The target is a bacterial MarR family transcriptional regulator.

Target sequence: MSVRVRRVHEAPEPDDGVRVLVDRLWPRGLAKEAAQVDEWPKALTPSTELRRWYHADGGSYEEFRERYEAELAAPEAAELLDHVRELAAKGPVTLLTASKDTGHSHAAVLARLLAG

Starting nanobody, numbered sequentially along the chain: EVQLVESGGGVVQPGGSLRLSCAASGRSFSQYNMHWVRQAPGKGPEWVSSINANDGSTLYADSVKGRFTISRDNSKNTLYLQMNSLRPEDTALYYCARTFSEFLRPPPHIGHLPYSSQGTLVTVSS

Predicted starting complex, target first:
Amino acid sequence: MSVRVRRVHEAPEPDDGVRVLVDRLWPRGLAKEAAQVDEWPKALTPSTELRRWYHADGGSYEEFRERYEAELAAPEAAELLDHVRELAAKGPVTLLTASKDTGHSHAAVLARLLAG
Amino acid sequence: EVQLVESGGGVVQPGGSLRLSCAASGRSFSQYNMHWVRQAPGKGPEWVSSINANDGSTLYADSVKGRFTISRDNSKNTLYLQMNSLRPEDTALYYCARTFSEFLRPPPHIGHLPYSSQGTLVTVSS
């Protein structure tokens, strides 16, 4: 099984498997039918406070990752994360984000947690 | 951690009725879209019906429209499928499954959905 990250604006591919949007807001300029998003677990997204802190140059990606992982330990987020693990155990899962730098995104944090 | 447990299956004659239940554990039942999926012996899984978490809107496969009714009771964390006018081709193991989306549509990757390994067996035969 595998979990990968792609930009939501890239065309869907058959190998994507279950397509999971991990952004809080719907991507600009993308019709919902065209996006083929299968799941949109908004509670897995970083809090507004954490996003604002990080975008205001509040710290490194590593500090962001640590704070985000702490948020993901909350019961509701943990339940959603377990759900995505169950999907990934059965087949490919692609996490989708509008972030241009997917390697330094919250989606990359999720992908690492899901991989083990 | 979240468990989905199906019940209510059995053996019925063609034209008969059954009511399936799916009890969910965990704290987020009211936030899930819920689905019924069935698998006949030797075949792949088949989507049957879905119900939206928020507005209760429903979708049905063409093969069951007018005969099956999906419903949910969020106070009991329970999903239901009322099956009327049963036919031999409805014979299958029935599972419930969940997705997180504000969209209500047939889940396109039903083989990936996490559902109970047991399901509930419906057999329609004379």
């Amino acid at each position: 099984m595998s979990v990968r990250v792609r930009r939501v604006h890239e065309a869907p591919e058959p190998d994507d498997g279950v397509r999971v949007l991990v952004d809080r807001l719907w991507p600009r300029g993308l019709a919902k039918e065209a996006a083929q998003v299968d799941e949109w677990p908004k509670a897995l997204t970083p809090s507004t406070e954490l996003r604002r802190w990080y975008h205001a140059d509040g710290g490194s990606y590593e500090e962001f990752r640590e704070r985000y992982e702490a948020e993901l330990a909350a019961p509701e987020a943990a339940e959603l994360l377990d759900h995505v693990r169950e999907l990934a155990a059965k087949g490919p899962v692609t996490l989708l984000t509008a972030s241009k730098d997917t390697g330094h995104s919250h989606a990359a944090v999720l992908a690492r947690l899901l991989a083990g | 951690e979240v468990q989905l447990v199906e019940s209510g299956g059995g053996v019925v004659q063609p034209g008969g009725s059954l009511r399936l239940s799916c009890a969910a554990s965990g704290r987020s039942f009211s936030q899930y879209n819920m689905h019924w999926v069935r698998q006949a012996p030797g075949k792949g899984p088949e989507w049957v019906s879905s119900i939206n978490a928020n507005d209760g809107s429903t979708l049905y496969a063409d093969s069951v429209k007018g005969r099956f009714t999906i419903s949910r009771d969020n106070s009991k964390n329970t999903l239901y499928l009322q099956m009327n006018s049963l036919r031999p081709e409805d014979t299958a193991l029935y599972y419930c499954a969940r997705t997180f989306s504000e969209f209500l549509r047939p889940p396109p990757h039903i083989g990936h959905l996490p559902y109970s390994s047991q399901g509930t067996l419906v057999t329609v035969s004379s």

All structures and changes in binding described here were predicted by computation, and none was measured.

The first variant carried Arg105His. In the starting binder, Arg105 formed a hydrogen bond with the backbone of target Val37 and a salt bridge with target Asp38. Predicted binding was essentially unchanged. His105 made no lasting contact, but elsewhere the binder gained some interactions and lost others, which may have offset the loss. The starting design remained the parent, the best design so far and the basis for the next variant.

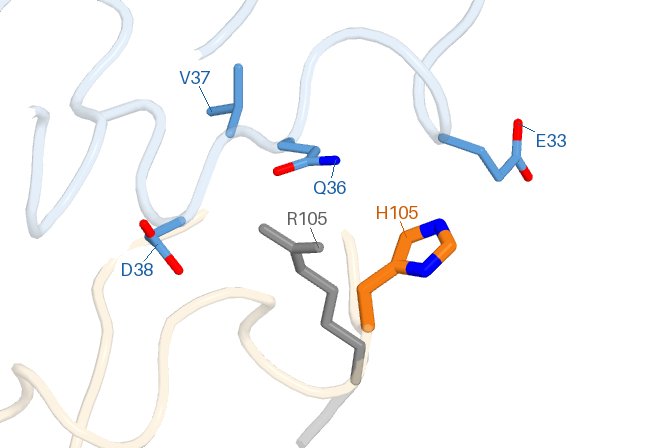
Arg105His, with the old side chain in gray, the new one in orange, and target Glu33, Gln36, Val37 and Asp38 in blue. Dashes in these pictures mark polar contacts in a single prediction; the text follows the consensus of the predictions, so the two can differ.

Gly111Asp+Tyr115Gln changed two binder residues that only grazed target Lys90. The pair made little difference to predicted binding and was not kept. The new residues were just as loosely associated with the lysine, and Asp111 formed no salt bridge with it. Both positions probably lay too far toward the edge of the interface to matter much.

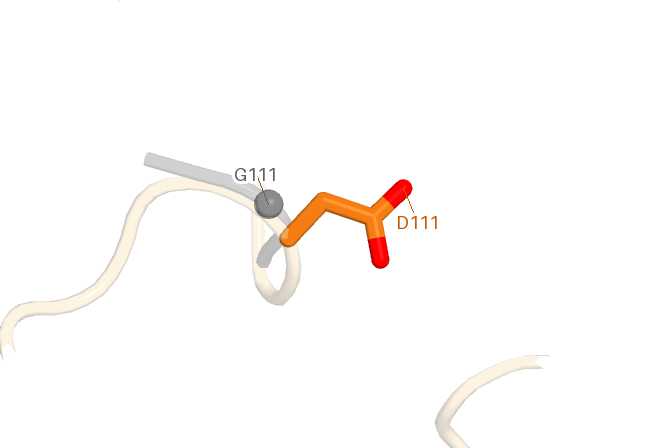
Gly111Asp, with no target residue near enough to be drawn.

Pro108Arg replaced a proline that rested against target Asp38. Predicted binding was stronger, and this variant became the parent. Arg108 formed a salt bridge with Asp38 and a hydrogen bond to the backbone of target Gln36. A long, positively charged side chain seems to have suited this acidic spot, supplying a countercharge and hydrogen-bond donors that proline lacks.

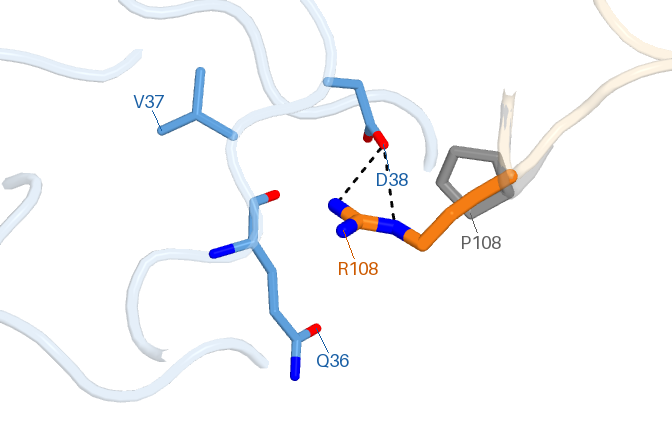
Pro108Arg beside target Gln36, Val37 and Asp38.

Arg98Gln+Arg105Asn exchanged two arginines, the first lying against target His83 and the second hydrogen-bonded to the backbone of target Val37. Together the mutations were predicted to impair binding, so the parent stood. Gln98 scarcely reached target Glu39 and His83, Asn105 had no steady partner, and binder Phe103 lost contact with Val37. The shorter amides may have lacked the necessary reach, although this variant alone could not divide the cost between them.

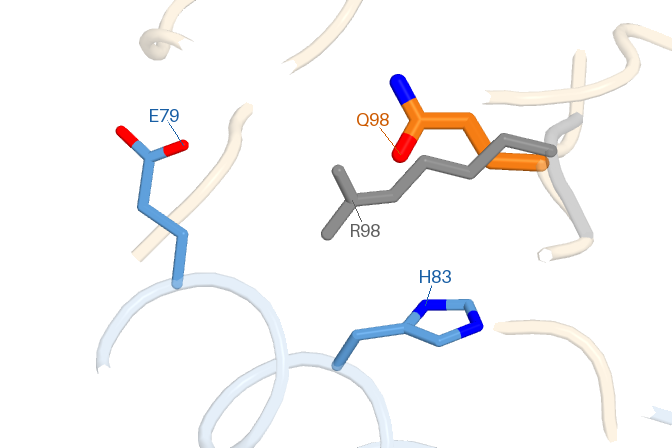
Arg98Gln with target Glu79 and His83.

Pro114His altered a proline nestled against His83, Glu86 and Leu87 on a target helix. The variant had weaker predicted binding and was set aside. Of those partners, His114 kept only Glu86, and nearby binder His112 lost contact with target Pro92. The compact proline ring probably fitted the helix surface better, and its restricted backbone may also have helped to position the surrounding loop.

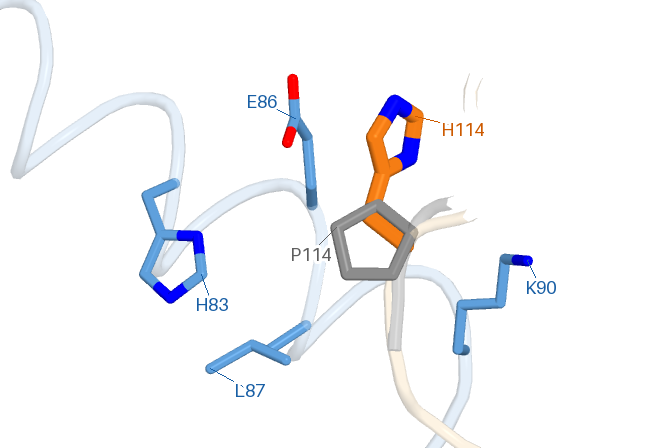
Pro114His facing target His83, Glu86, Leu87 and Lys90.

Ser28Thr added a methyl group to a serine that was hydrogen-bonded to target Glu79. The mutation was predicted to improve binding and was carried forward. Thr28 kept that bond, made another to Glu79 through its backbone, and settled against target Glu76, Glu79 and Leu80. The likely advantage was that threonine offered more surface to the helix without giving up the hydroxyl.

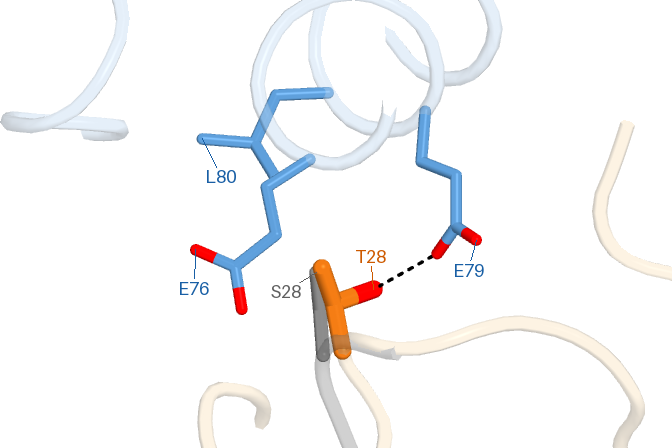
Ser28Thr next to target Glu76, Glu79 and Leu80.

Phe103Tyr+Pro114Glu changed a phenylalanine that touched target Lys32, along with the proline seated on target His83, Glu86 and Leu87. Predicted binding was much weaker, and neither mutation was retained. Tyr103 lay against target Lys32 and Trp40. Glu114 touched and hydrogen-bonded to His83, but it lost Leu87 and brought its negative charge close to Glu86. Repulsion between the carboxylates was a plausible contributor, though the tyrosine was never tested alone and could also have played a part.

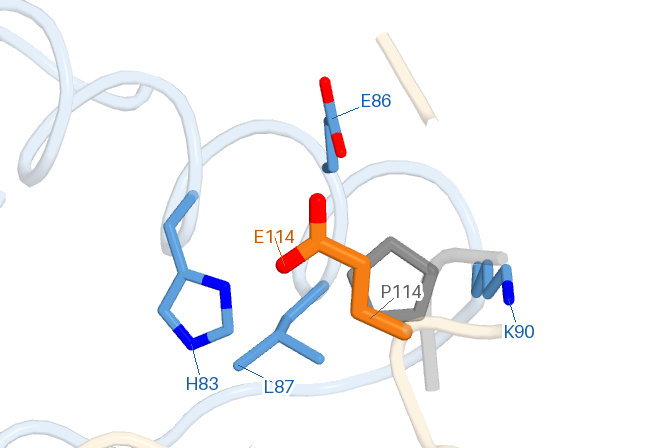
Pro114Glu with target His83, Glu86, Leu87 and Lys90.

Phe100Ala+Ser101Ile changed adjacent binder residues. Phe100 made backbone hydrogen bonds to target Glu39 and Trp40 and contacted target Pro41, Leu80 and His83, whereas Ser101 only brushed target Asp38 and Trp40. The pair was predicted to improve binding greatly, giving a new parent.

Ala100 preserved the backbone bonds and the Pro41 contact, while Ile101 lay across target Val37, Glu39 and Trp40. Binder Tyr32 now met Leu80 and His83, and binder Arg98 gained a salt bridge to target Glu86, although binder Thr28 parted from Leu80. Removing the ring may have made room for its neighbors while isoleucine added contact surface, but the two effects were not separated.

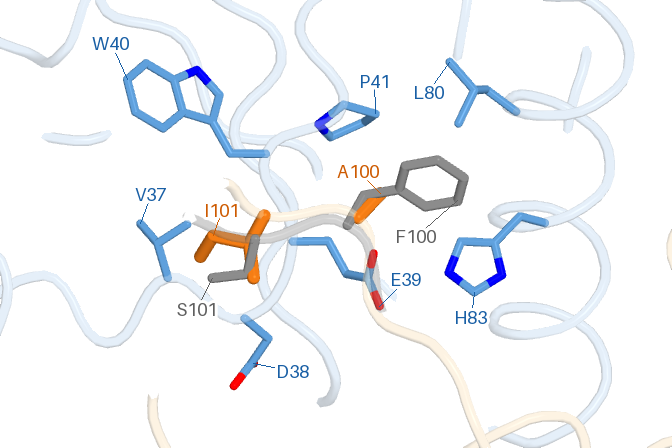
Phe100Ala+Ser101Ile among target Val37 to Pro41, Leu80 and His83.

Arg105Ile put a branched hydrocarbon in place of the arginine that bonded to the backbone of target Val37. Predicted binding stayed about level, and the parent was kept. Ile105 made only glancing contact with Val37, while binder Phe103 picked up target Trp40. As with histidine at this position, the arginine's hydrogen bond appeared to be dispensable.

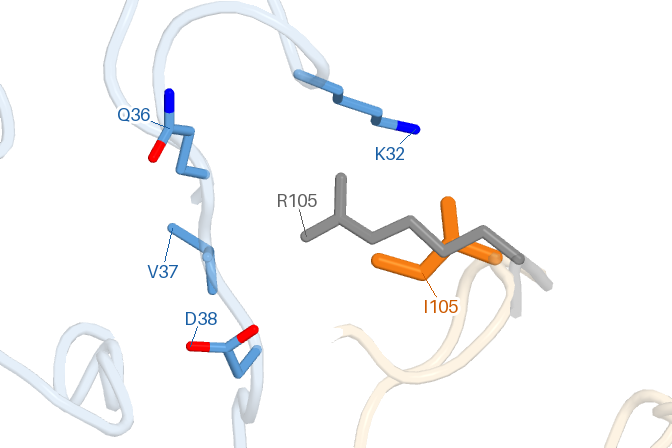
Arg105Ile near target Lys32, Gln36, Val37 and Asp38.

Ala100Tyr placed an aromatic ring where alanine touched target Pro41 and made backbone bonds to target Glu39 and Trp40. This was predicted to impair binding, and alanine stayed. Tyr100 kept those interactions and reached target Leu80 and His83, but binder Tyr32 lost its hold on the same residues. The two binder positions apparently competed for one patch, so a larger residue at 100 gained contacts at the expense of Tyr32.

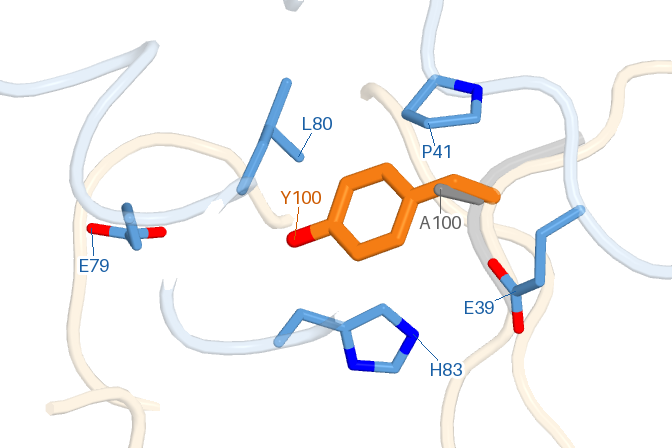
Ala100Tyr with target Glu39, Pro41, Glu79, Leu80 and His83.

His109Trp enlarged a histidine that lay against target Gly17 and Val18 and hydrogen-bonded to both the Gly17 backbone and target Asp38. Predicted binding was weaker than for the parent, and the mutation was dropped. Trp109 still touched Gly17 and Val18 but made neither hydrogen bond. Histidine's small ring, with its two nitrogens, probably matched these polar partners in a way that the bulkier indole could not.

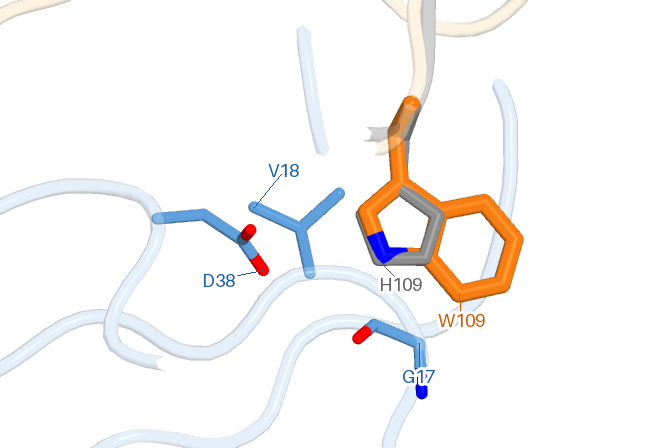
His109Trp beside target Gly17, Val18 and Asp38.

Phe103Pro replaced a ring that, in this parent, leaned on target Trp26 and Lys32. Much weaker predicted binding ruled the variant out. Pro103 retained only Lys32. Binder Ile101 also lost target Val37 and Trp40 while gaining Asp38, and binder Glu102 lost its salt bridge to target Lys42. The spread of these changes suggested that proline both removed a useful aromatic surface and distorted the loop.

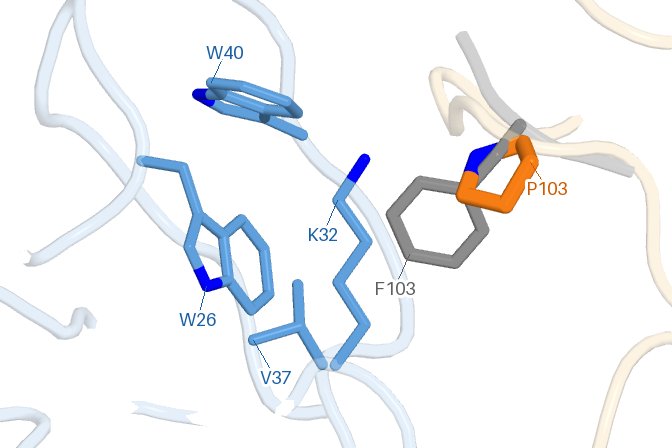
Phe103Pro with target Trp26, Lys32, Val37 and Trp40.

Phe103Asp put a negative charge at the same position, where phenylalanine met target Trp26 and Lys32. The mutation was predicted to impair binding and was not adopted. Asp103 formed a salt bridge with Lys32 but lost Trp26, and binder Ile101 and Glu102 both came away from target Trp40. The ion pair apparently did not repay the lost packing, as is common when charges are exposed to water.

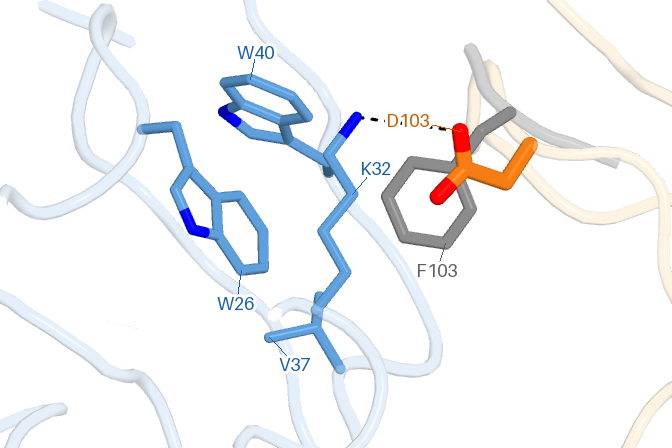
Phe103Asp near target Trp26, Lys32, Val37 and Trp40.

Arg98Thr shortened a residue that lay against target His83, hydrogen-bonded to it and formed a salt bridge with target Glu86. Predicted binding became far weaker, and the arginine was retained. Thr98 only skimmed target Glu39 and His83, much as glutamine had in the earlier pair. With the position now changed alone, arginine's reach and positive charge looked important for engaging this helix.

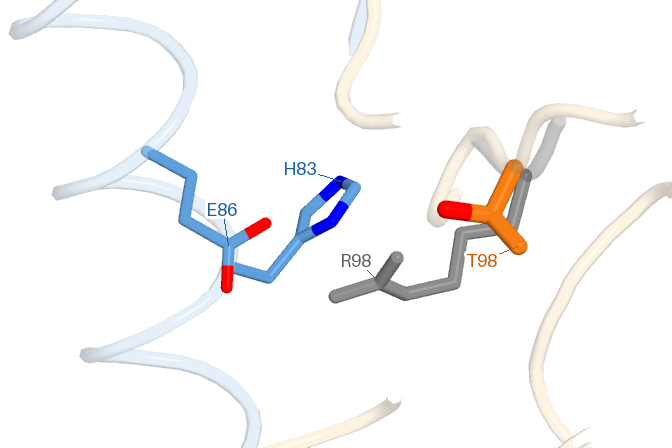
Arg98Thr opposite target His83 and Glu86.

Ile101His introduced a polar ring where isoleucine contacted target Val37, Glu39 and Trp40. There was no appreciable change in predicted binding, so isoleucine remained. His101 kept those partners, added target Asp38 and hydrogen-bonded to the Val37 backbone. Either side chain seemed able to cover this surface, and the cost of stripping water from histidine may have canceled the benefit of its extra bond.

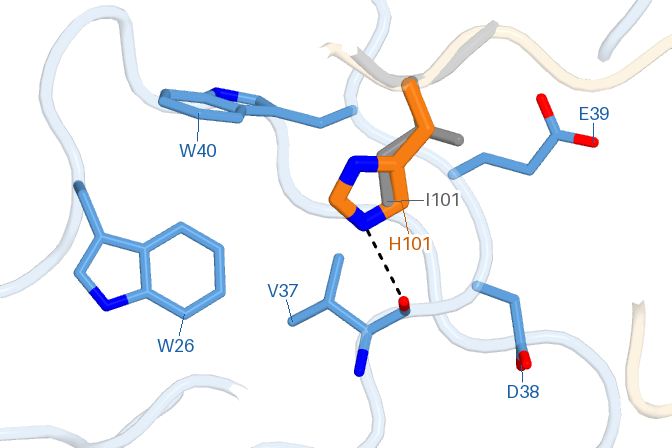
Ile101His with target Trp26 and Val37 to Trp40.

Thr28His changed the threonine that touched target Glu76 and Glu79 and bonded to the latter through both side chain and backbone. The substitution was predicted to impair binding and was discarded. His28 stayed against both glutamates but lost the hydrogen bonds. The backbone bond from binder Arg27 to Glu79 also disappeared, as did the salt bridge between binder Arg98 and target Glu86. A small hydroxyl-bearing residue probably aligned this loop with Glu79 better than a ring could.

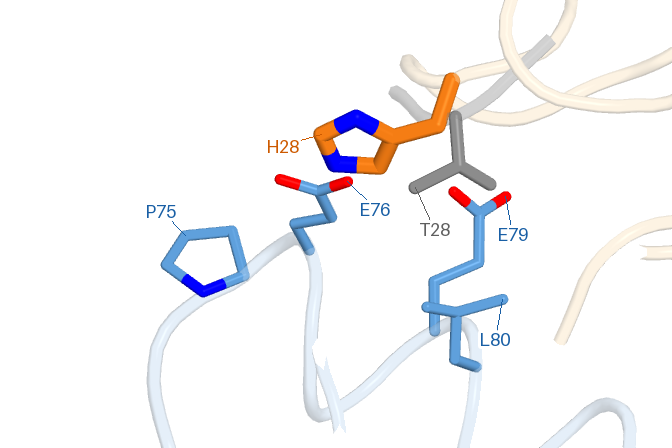
Thr28His alongside target Pro75, Glu76, Glu79 and Leu80.

Phe103Arg substituted a long, positive side chain for the ring that contacted target Trp26 and Lys32. Predicted binding was weaker, leaving the parent in place. Arg103 hardly engaged target Lys32 and Glu33, and binder Ile101 and Glu102 lost contact with target Trp40. Since both charges fared poorly here, loss of aromatic packing was a likelier explanation than repulsion by the lysine alone.

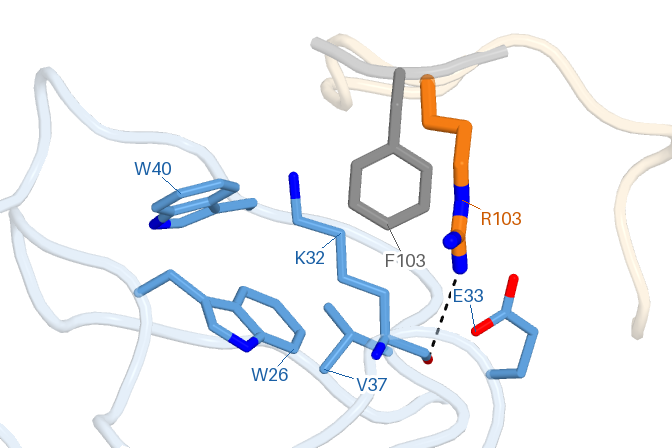
Phe103Arg among target Trp26, Lys32, Glu33, Val37 and Trp40.

The best design of the series carried Ser28Thr+Phe100Ala+Ser101Ile+Pro108Arg. Its predicted binding was much stronger than that of the starting nanobody, and its interface was modeled with confidence.

Final sequence: EVQLVESGGGVVQPGGSLRLSCAASGRTFSQYNMHWVRQAPGKGPEWVSSINANDGSTLYADSVKGRFTISRDNSKNTLYLQMNSLRPEDTALYYCARTAIEFLRPPRHIGHLPYSSQGTLVTVSS

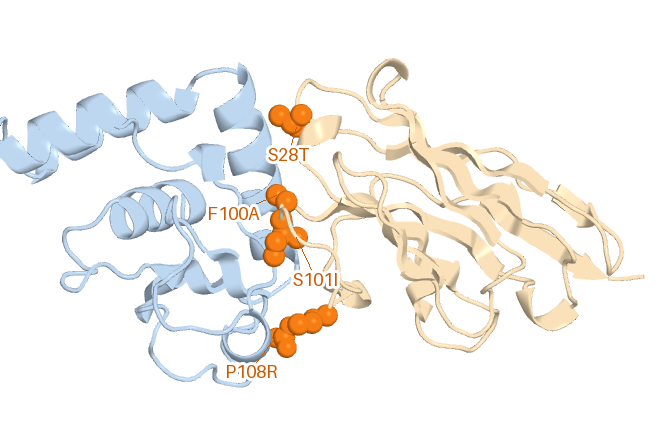
The whole final complex, with the target in pale blue, the binder in pale orange and the side chains that differ from the start as orange spheres.

Against the target helix bearing Glu79, His83 and Glu86, the predictions favored a binder with threonine at 28 for hydrogen bonding and close contact, arginine at 98 for reach and charge, and a compact proline at 114. Along target residues 36 to 41, they favored backbone hydrogen bonds from a small residue at 100, paired with a larger one at 101, where isoleucine and histidine served about equally. Binder Arg108 and His109 supplied polar partners for target Asp38, and binder Phe103 provided an aromatic face for target Trp26 and Lys32. Binder positions 105, 111 and 115 tolerated changes with little predicted effect.

The predictions argued against histidine at binder positions 28 and 114, a shorter neutral residue at 98, an aromatic ring at 100, proline or a charge at 103, and tryptophan at 109. Less certainly, they disfavored an acid at 114, beside target Glu86. In general, they favored side chains that met their own target partners while leaving the main contacts of neighboring binder residues intact.